User: The target is a CopG family ribbon-helix-helix protein from a Spirochaetaceae bacterium.

Target sequence: MPVEGTMGSTTRFGVSMDGDLVELLDQFAVAGGHANRSEALRSLVRNELTSDTSVGDGDDVVGIVTLIYRTGKRLPSVAVSAYPSLRISANLQLHIERQSCIKLLVVQGTAGDVRGWAARLTSRQGVIGRLTICATGEILRELRR

Starting minibinder: DNPFDKITSLESLQKVLAEYPSITSTPYLLKDGTKIYKVYFDRDYPNYKYHYFHRVGDKVTRISKKEFEILKKLVKNQ

Backbone model:
Amino acid sequence: MPVEGTMGSTTRFGVSMDGDLVELLDQFAVAGGHANRSEALRSLVRNELTSDTSVGDGDDVVGIVTLIYRTGKRLPSVAVSAYPSLRISANLQLHIERQSCIKLLVVQGTAGDVRGWAARLTSRQGVIGRLTICATGEILRELRR
Amino acid sequence: DNPFDKITSLESLQKVLAEYPSITSTPYLLKDGTKIYKVYFDRDYPNYKYHYFHRVGDKVTRISKKEFEILKKLVKNQ
Repeated sequence: MPVEGTMGSTTRFGVSMDGDLVELLDQFAVAGGHANRSEALRSLVRNELTSDTSVGDGDDVVGIVTLIYRTGKRLPSVAVSAYPSLRISANLQLHIERQSCIKLLVVQGTAGDVRGWAARLTSRQGVIGRLTICATGEILRELRR
Repeated sequence: DNPFDKITSLESLQKVLAEYPSITSTPYLLKDGTKIYKVYFDRDYPNYKYHYFHRVGDKVTRISKKEFEILKKLVKNQ
């Protein structure tokens, strides 16, 4: 009998990952009911790329960028001409113990500019970072009344 | 190559802050609606070298520490 499965367009690849991070991934897999690491990874990638992109690149947003890194780590400069709508509303640095810093940046701009600018920081090796889109233009206008 | 010397307007302040996430800027809103800023590189921890600015509308001017401390007495609050 013929095979009913999807034709194989699946790409296989390997990754190196710190043991501590693998433990977190396995905990995520258990909590989410995923059968294995690969399923958990597919779920994380899908959720990051599809469900969180409902805001269009041209929409005005407020975002929060949270960065955690070792004291003494230099954050990269960013070529800002690529992100002309970006504005910094707040900037906070905190030292945790002697060894770690938290940088909190509240930013405004188009979602495309905010995402692009934030990615220059959150993708940096040695930085644990996240961008959270907090408000869109309509909601932001409502709050300013 | 001193990014603080580029700060002469609200636009240039925003460009510097966006270009250098490693610069921290602490704003203080004054009773007259203007703002003053204490600005520094994170990397200078723990011996920060502070730079001070006063914003009026779109114009931003460097001020001395002495001027900053005088103006800080006018911070808007209860």

Model: All structures and effects of changes discussed here are computed predictions, not measurements.

User: What does E19L+I23Q do to the binder?

Model: It ranks far worse than the start. Binder E19 originally hydrogen-bonds to target V78, and I23 to target N91 and K103, both through their backbones. New side chains could in principle keep those bonds, so the contacts don't explain why this candidate has no reliable placement.

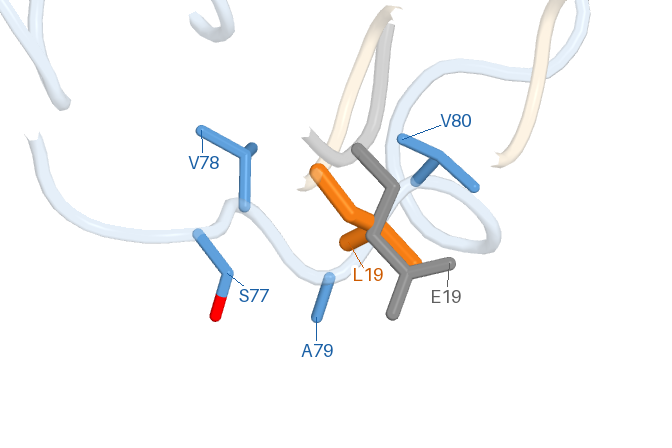
E19L on the earlier pose, with the old side chain gray, the new one orange and target residues, including V78 and V80, blue. The close-ups each come from a single predicted structure, whose polar contacts are dashed; the text follows the consensus of the predictions, so the two can differ.

User: And A18P+I23T?

Model: Predicted binding is far weaker, with no dependable pose. Binder A18 rests against target I88, and its backbone bonds to target W117. Proline may distort the first helix here, though I23T could also contribute.

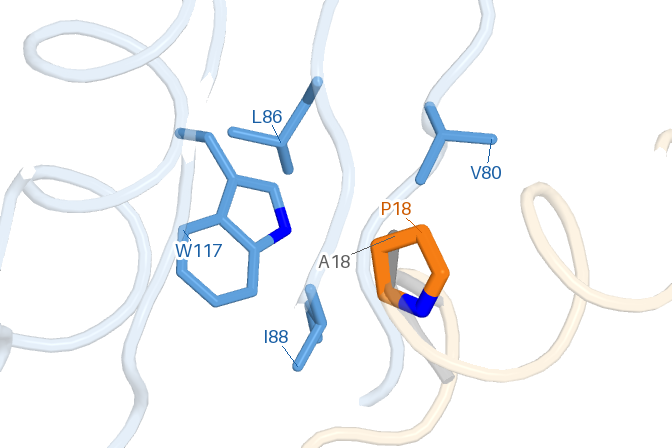
A18P near target I88 and W117.

User: How about P21W+T24Y+D42E?

Model: This candidate ranks far worse and cannot be placed confidently. In the start, binder P21 nestles against target V78 and L121, while T24 and D42 engage target K103 by a hydrogen bond and a salt bridge. Two large aromatics may crowd that patch.

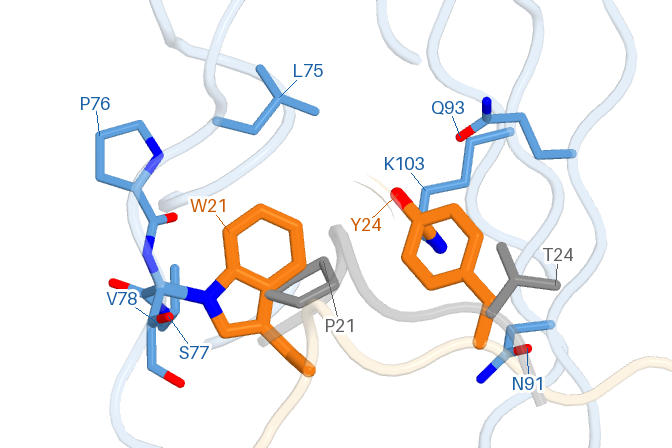
P21W and T24Y near target V78, N91 and K103.

User: What about L17W+A18R+P21K?

Model: It is predicted to impair binding severely. Binder L17 and A18 cover target I88, and P21 meets target V78 and L121. Bulk and charge plausibly suit this hydrophobic surface poorly, but the new contacts are too uncertain to read.

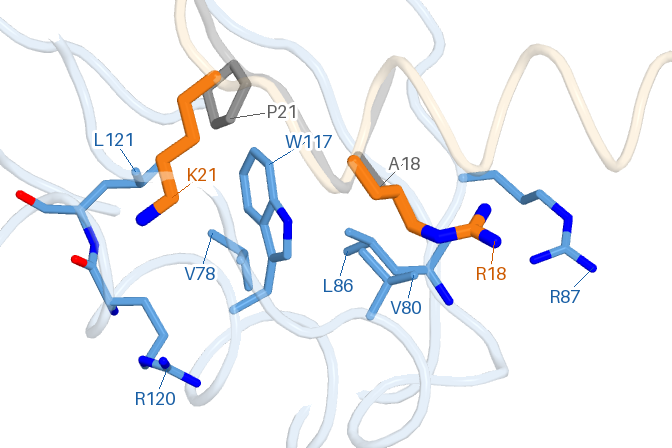
P21K and A18R on the earlier pose, near target V78, W117 and L121.

User: E19L+I23L+Y48F?

Model: It ranks far worse, without a settled pose. Phenylalanine lacks the hydroxyl with which binder Y48 can hydrogen-bond to target Q93 and H95. However, E19 and I23 change too, so the cause stays open.

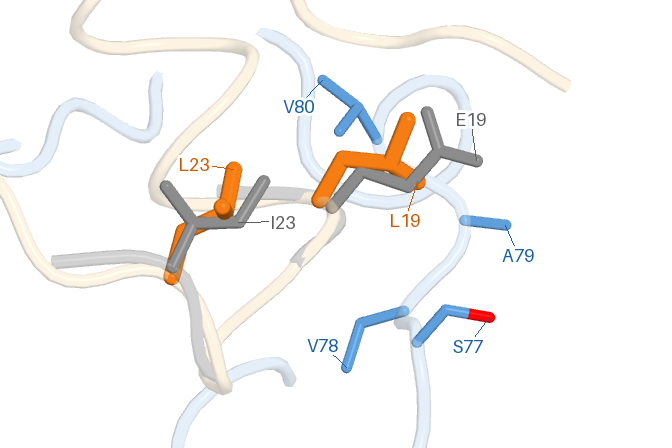
E19L and I23L, with target S77 through V80.

User: What happens with I23K+S25R?

Model: Binding is predicted to be far weaker, and no clear arrangement emerges. Both positions lie in the binder's first strand, beside target N91. Two positive charges there might be repelled by target K103.

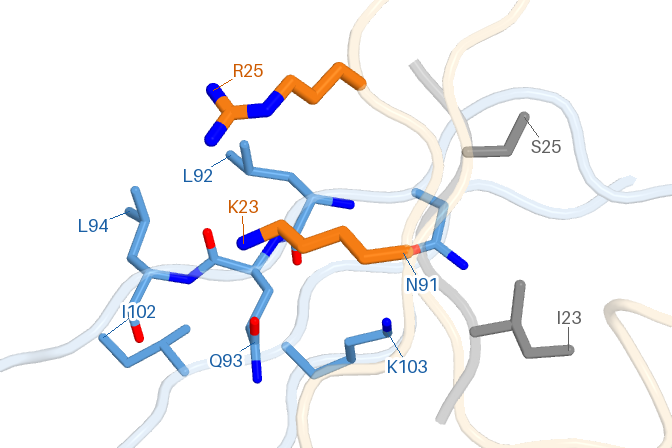
I23K and S25R on the earlier pose, near target N91 and K103.

User: And K35E+R43D?

Model: This candidate ranks better and becomes the running best. Binder loop residue R43 sits against target R74, a like charge. D43 instead forms a salt bridge with R74 and also touches target G72. Elsewhere, binder A18 gains contact with target V80, and P21 and S22 with target L75. Position 35 makes no lasting contact, so turning repulsion into attraction at 43 is the likelier explanation, though neither change is tested alone.

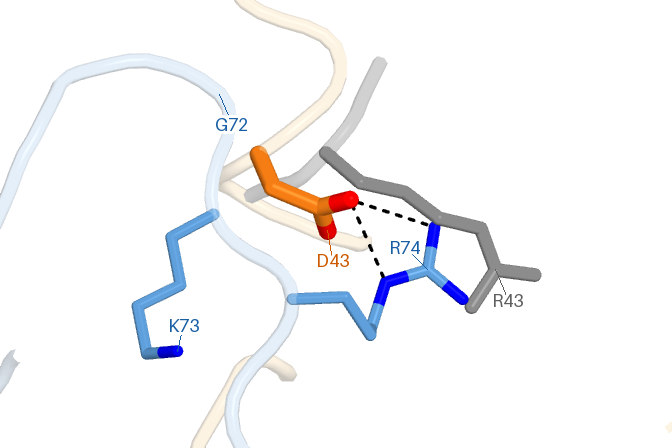
R43D near target G72 and R74, with the old binder laid onto the new pose.

User: On that background, what does E19D+I23V+S25D do?

Model: It ranks far worse, with no trustworthy pose. Binder E19 and I23 make backbone bonds to target V78 and N91, and S25 only grazes N91. Although two of the changes are conservative, they might alter the backbone shape supporting those bonds.

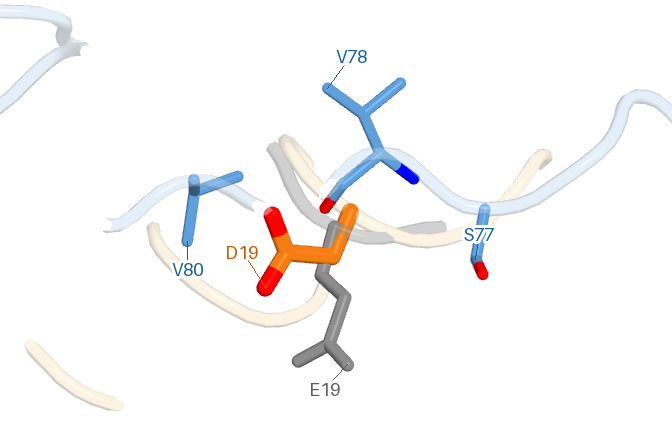
E19D on the earlier pose, near target S77, V78 and V80.

User: A18E+P21G?

Model: Predicted binding weakens greatly, leaving the placement uncertain. Binder A18 lies against target V80 and I88, and P21 against target L75 and L121. Glutamate brings charge to a nonpolar patch, while glycine probably loosens the loop and removes its packing.

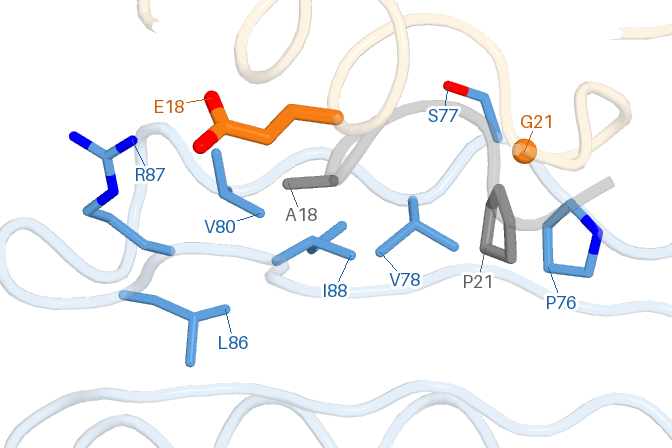
P21G and A18E near target V78, V80 and I88.

User: How does P27D+N77T fare?

Model: It ranks about the same and is not kept. Neither position holds a steady target contact, before or after. Binder I23 trades its backbone bond from target N91 to K103, and Q14 stops leaning on target I88, with little apparent net effect.

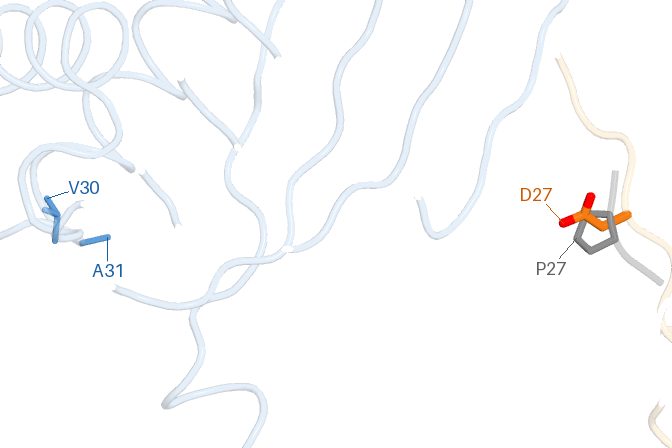
P27D with target V30 and A31.

User: What about Q14M+Y45S?

Model: This candidate ranks far worse and lacks a reliable pose. Binder Q14 hydrogen-bonds to the backbone of target I88, while Y45 lies against target T71 and H95. Losing the amide, the ring or both may remove an anchor.

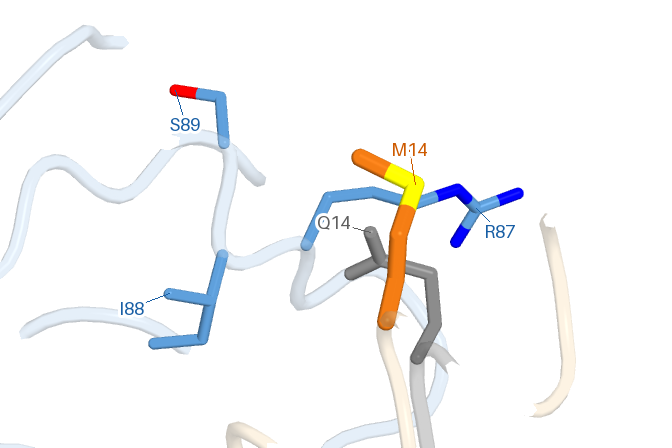
Q14M near target R87, I88 and S89.

User: And K15F+Y45R?

Model: It is predicted to bind more weakly. In the binder's helix, K15 only brushes target V80, whereas F15 meets target S77 in an altered pose. R45 loses the tyrosine's contacts with target T71 and H95, again suggesting that the ring matters.

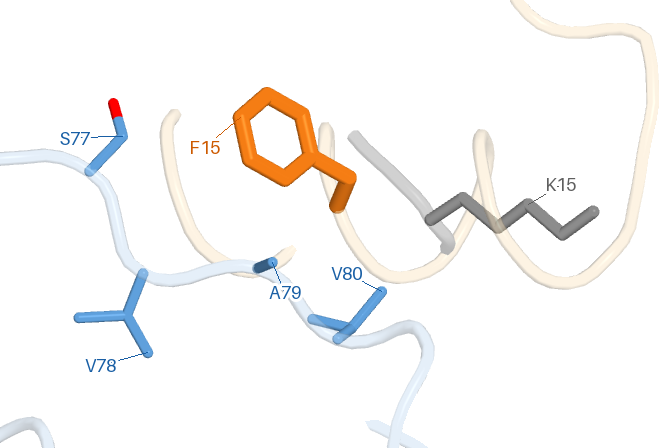
K15F near target S77 and V80.

User: P21E+D44A?

Model: It ranks worse. The binder sits differently, with E21 against target Q93, away from the proline's hydrophobic partners, and A44 gives up a salt bridge to target R74. Either loss could be responsible.

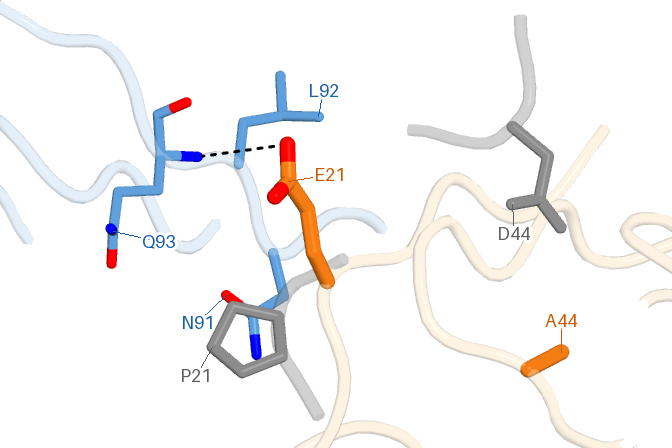
P21E and D44A with target N91 through Q93, the old binder laid onto the new pose.

User: What does Y20H+P27Y do?

Model: It is predicted to impair binding. Binder Y20 rests on target S77, which the smaller H20 scarcely reaches, and Y27 only skims target S89. A new backbone bond between binder S25 and target N91 apparently cannot compensate.

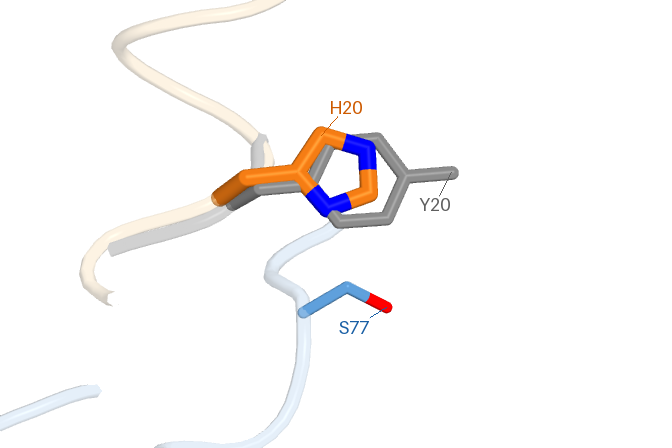
Y20H beside target S77.

User: How about E19I+F41P?

Model: It ranks far worse, with no convincing placement. Binder F41, in the second strand, lies against target R74. Proline removes that aromatic ring and may disrupt the strand, while E19I could disturb the helix where it bonds to target V78.

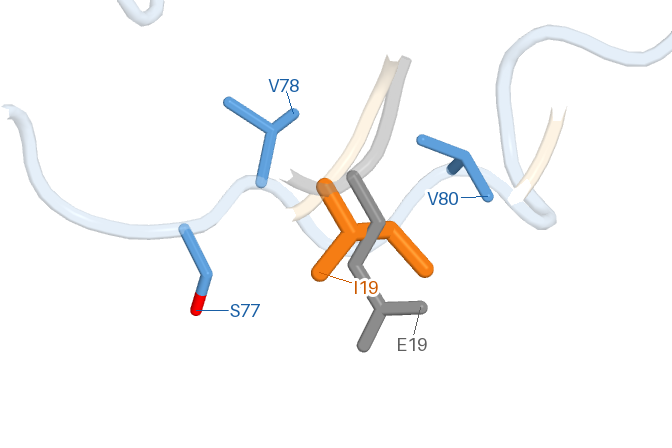
E19I on the earlier pose, near target S77, V78 and V80.

User: And T26I+H51Q+R55V?

Model: This candidate is predicted to bind more tightly, and all three changes join the running best. Unlike T26, binder I26 reaches target L92, a natural hydrophobic partner. Alongside it, S25 pairs backbones with target N91 and P27 meets target A90, although contacts with target V80 and L75 drop away. Closer strand pairing may explain the gain, but positions 51 and 55, with no steady target contact, could help indirectly.

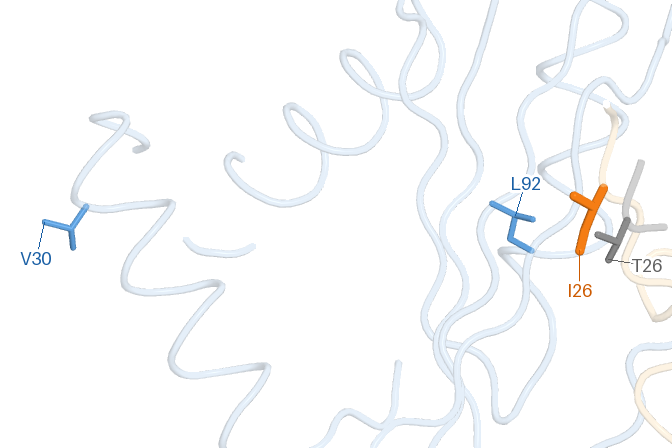
T26I near target V30 and L92.

User: What does T24A+V39N do from there?

Model: It ranks better and is carried forward. Binder T24 lightly touches target N91, L92, Q93 and K103, whereas A24 brushes only N91. The contacts with target V80 and L75 return, while S25 loses its side-chain bond to target N91. A smaller residue may let the strand settle, though V39N, which makes no lasting contact, cannot be ruled out.

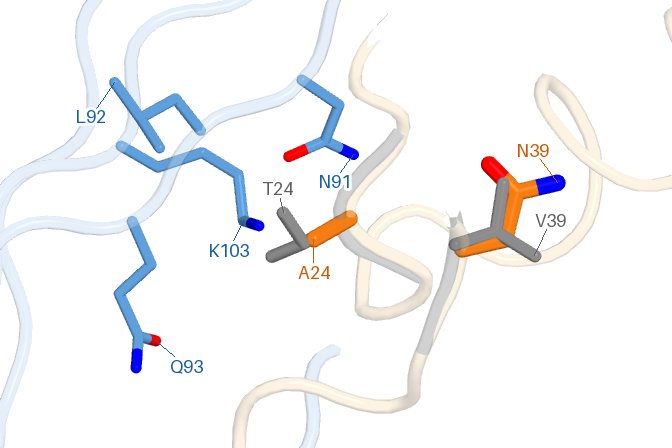
T24A and V39N with target N91, Q93 and K103.

User: E19W+A24W?

Model: Binding is predicted to be far weaker, and the pose is unresolved. Tryptophan may not fit where binder A24 approaches target N91, and replacing E19 could unsettle its backbone bond to target V78.

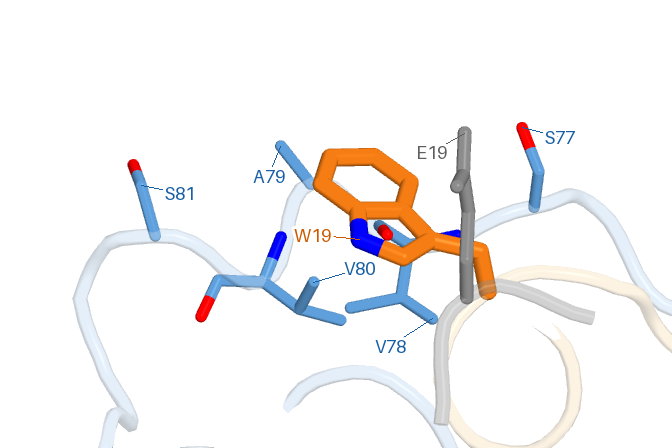
E19W on the earlier pose, near target S77 through S81.

User: And Y20F+F41R?

Model: It ranks far worse. Binder F20 still rests on target S77, but R41 loses the phenylalanine's contact with target R74. Contacts with target L75 and a backbone bond to target Q93 also disappear. Repulsion between the arginines is a plausible cause, though the missing hydroxyl at 20 may matter too.

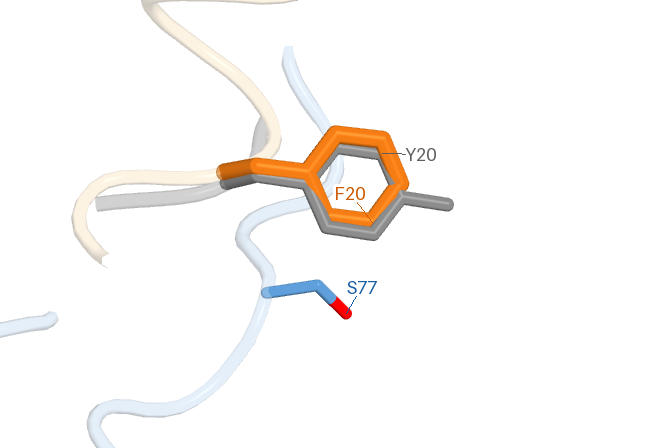
Y20F beside target S77.

User: Which design is best overall?

Model: The one carrying T24A+T26I+K35E+V39N+R43D+H51Q+R55V, which ranks far better than the start and has a confidently predicted interface.

Its sequence: DNPFDKITSLESLQKVLAEYPSIASIPYLLKDGTEIYKNYFDDDYPNYKYQYFHVVGDKVTRISKKEFEILKKLVKNQ

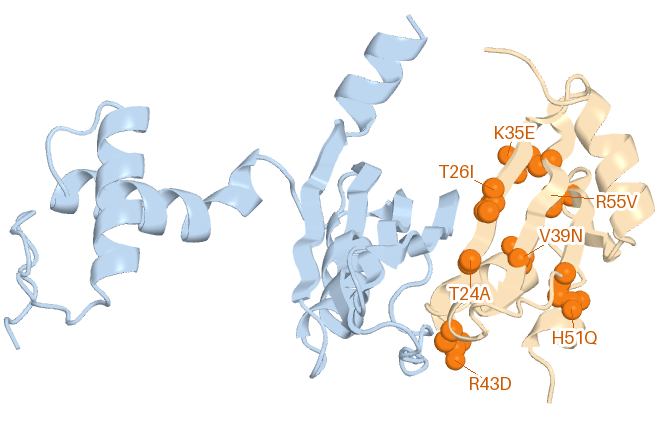
The final complex, with the target pale blue, the binder pale orange and side chains that differ from the start as orange spheres.

User: What does this target want from a binder?

Model: The predictions favor three features. First, nonpolar binder L17, A18 and P21 cover the target's hydrophobic patch around V78, I88 and L121, supported by hydrogen bonds from Q14 and E19 and by the ring of Y20. Second, the binder's first strand bonds to target N91 through the backbones of I23 and S25, with a small residue at 24 and a hydrophobic one at 26. Third, an acidic binder loop answers the target's positive charges, with D42 facing K103 and both D43 and D44 facing R74. Aromatic binder F41 and Y45 flank that loop.

The predictions disfavor arginine at binder positions 41 and 43, bulk at 24, charge at 18 or 21, and losing the ring at 45. Every candidate replacing E19 or I23 also ranks far worse. Because the changes always come in groups, each single-position preference remains an inference.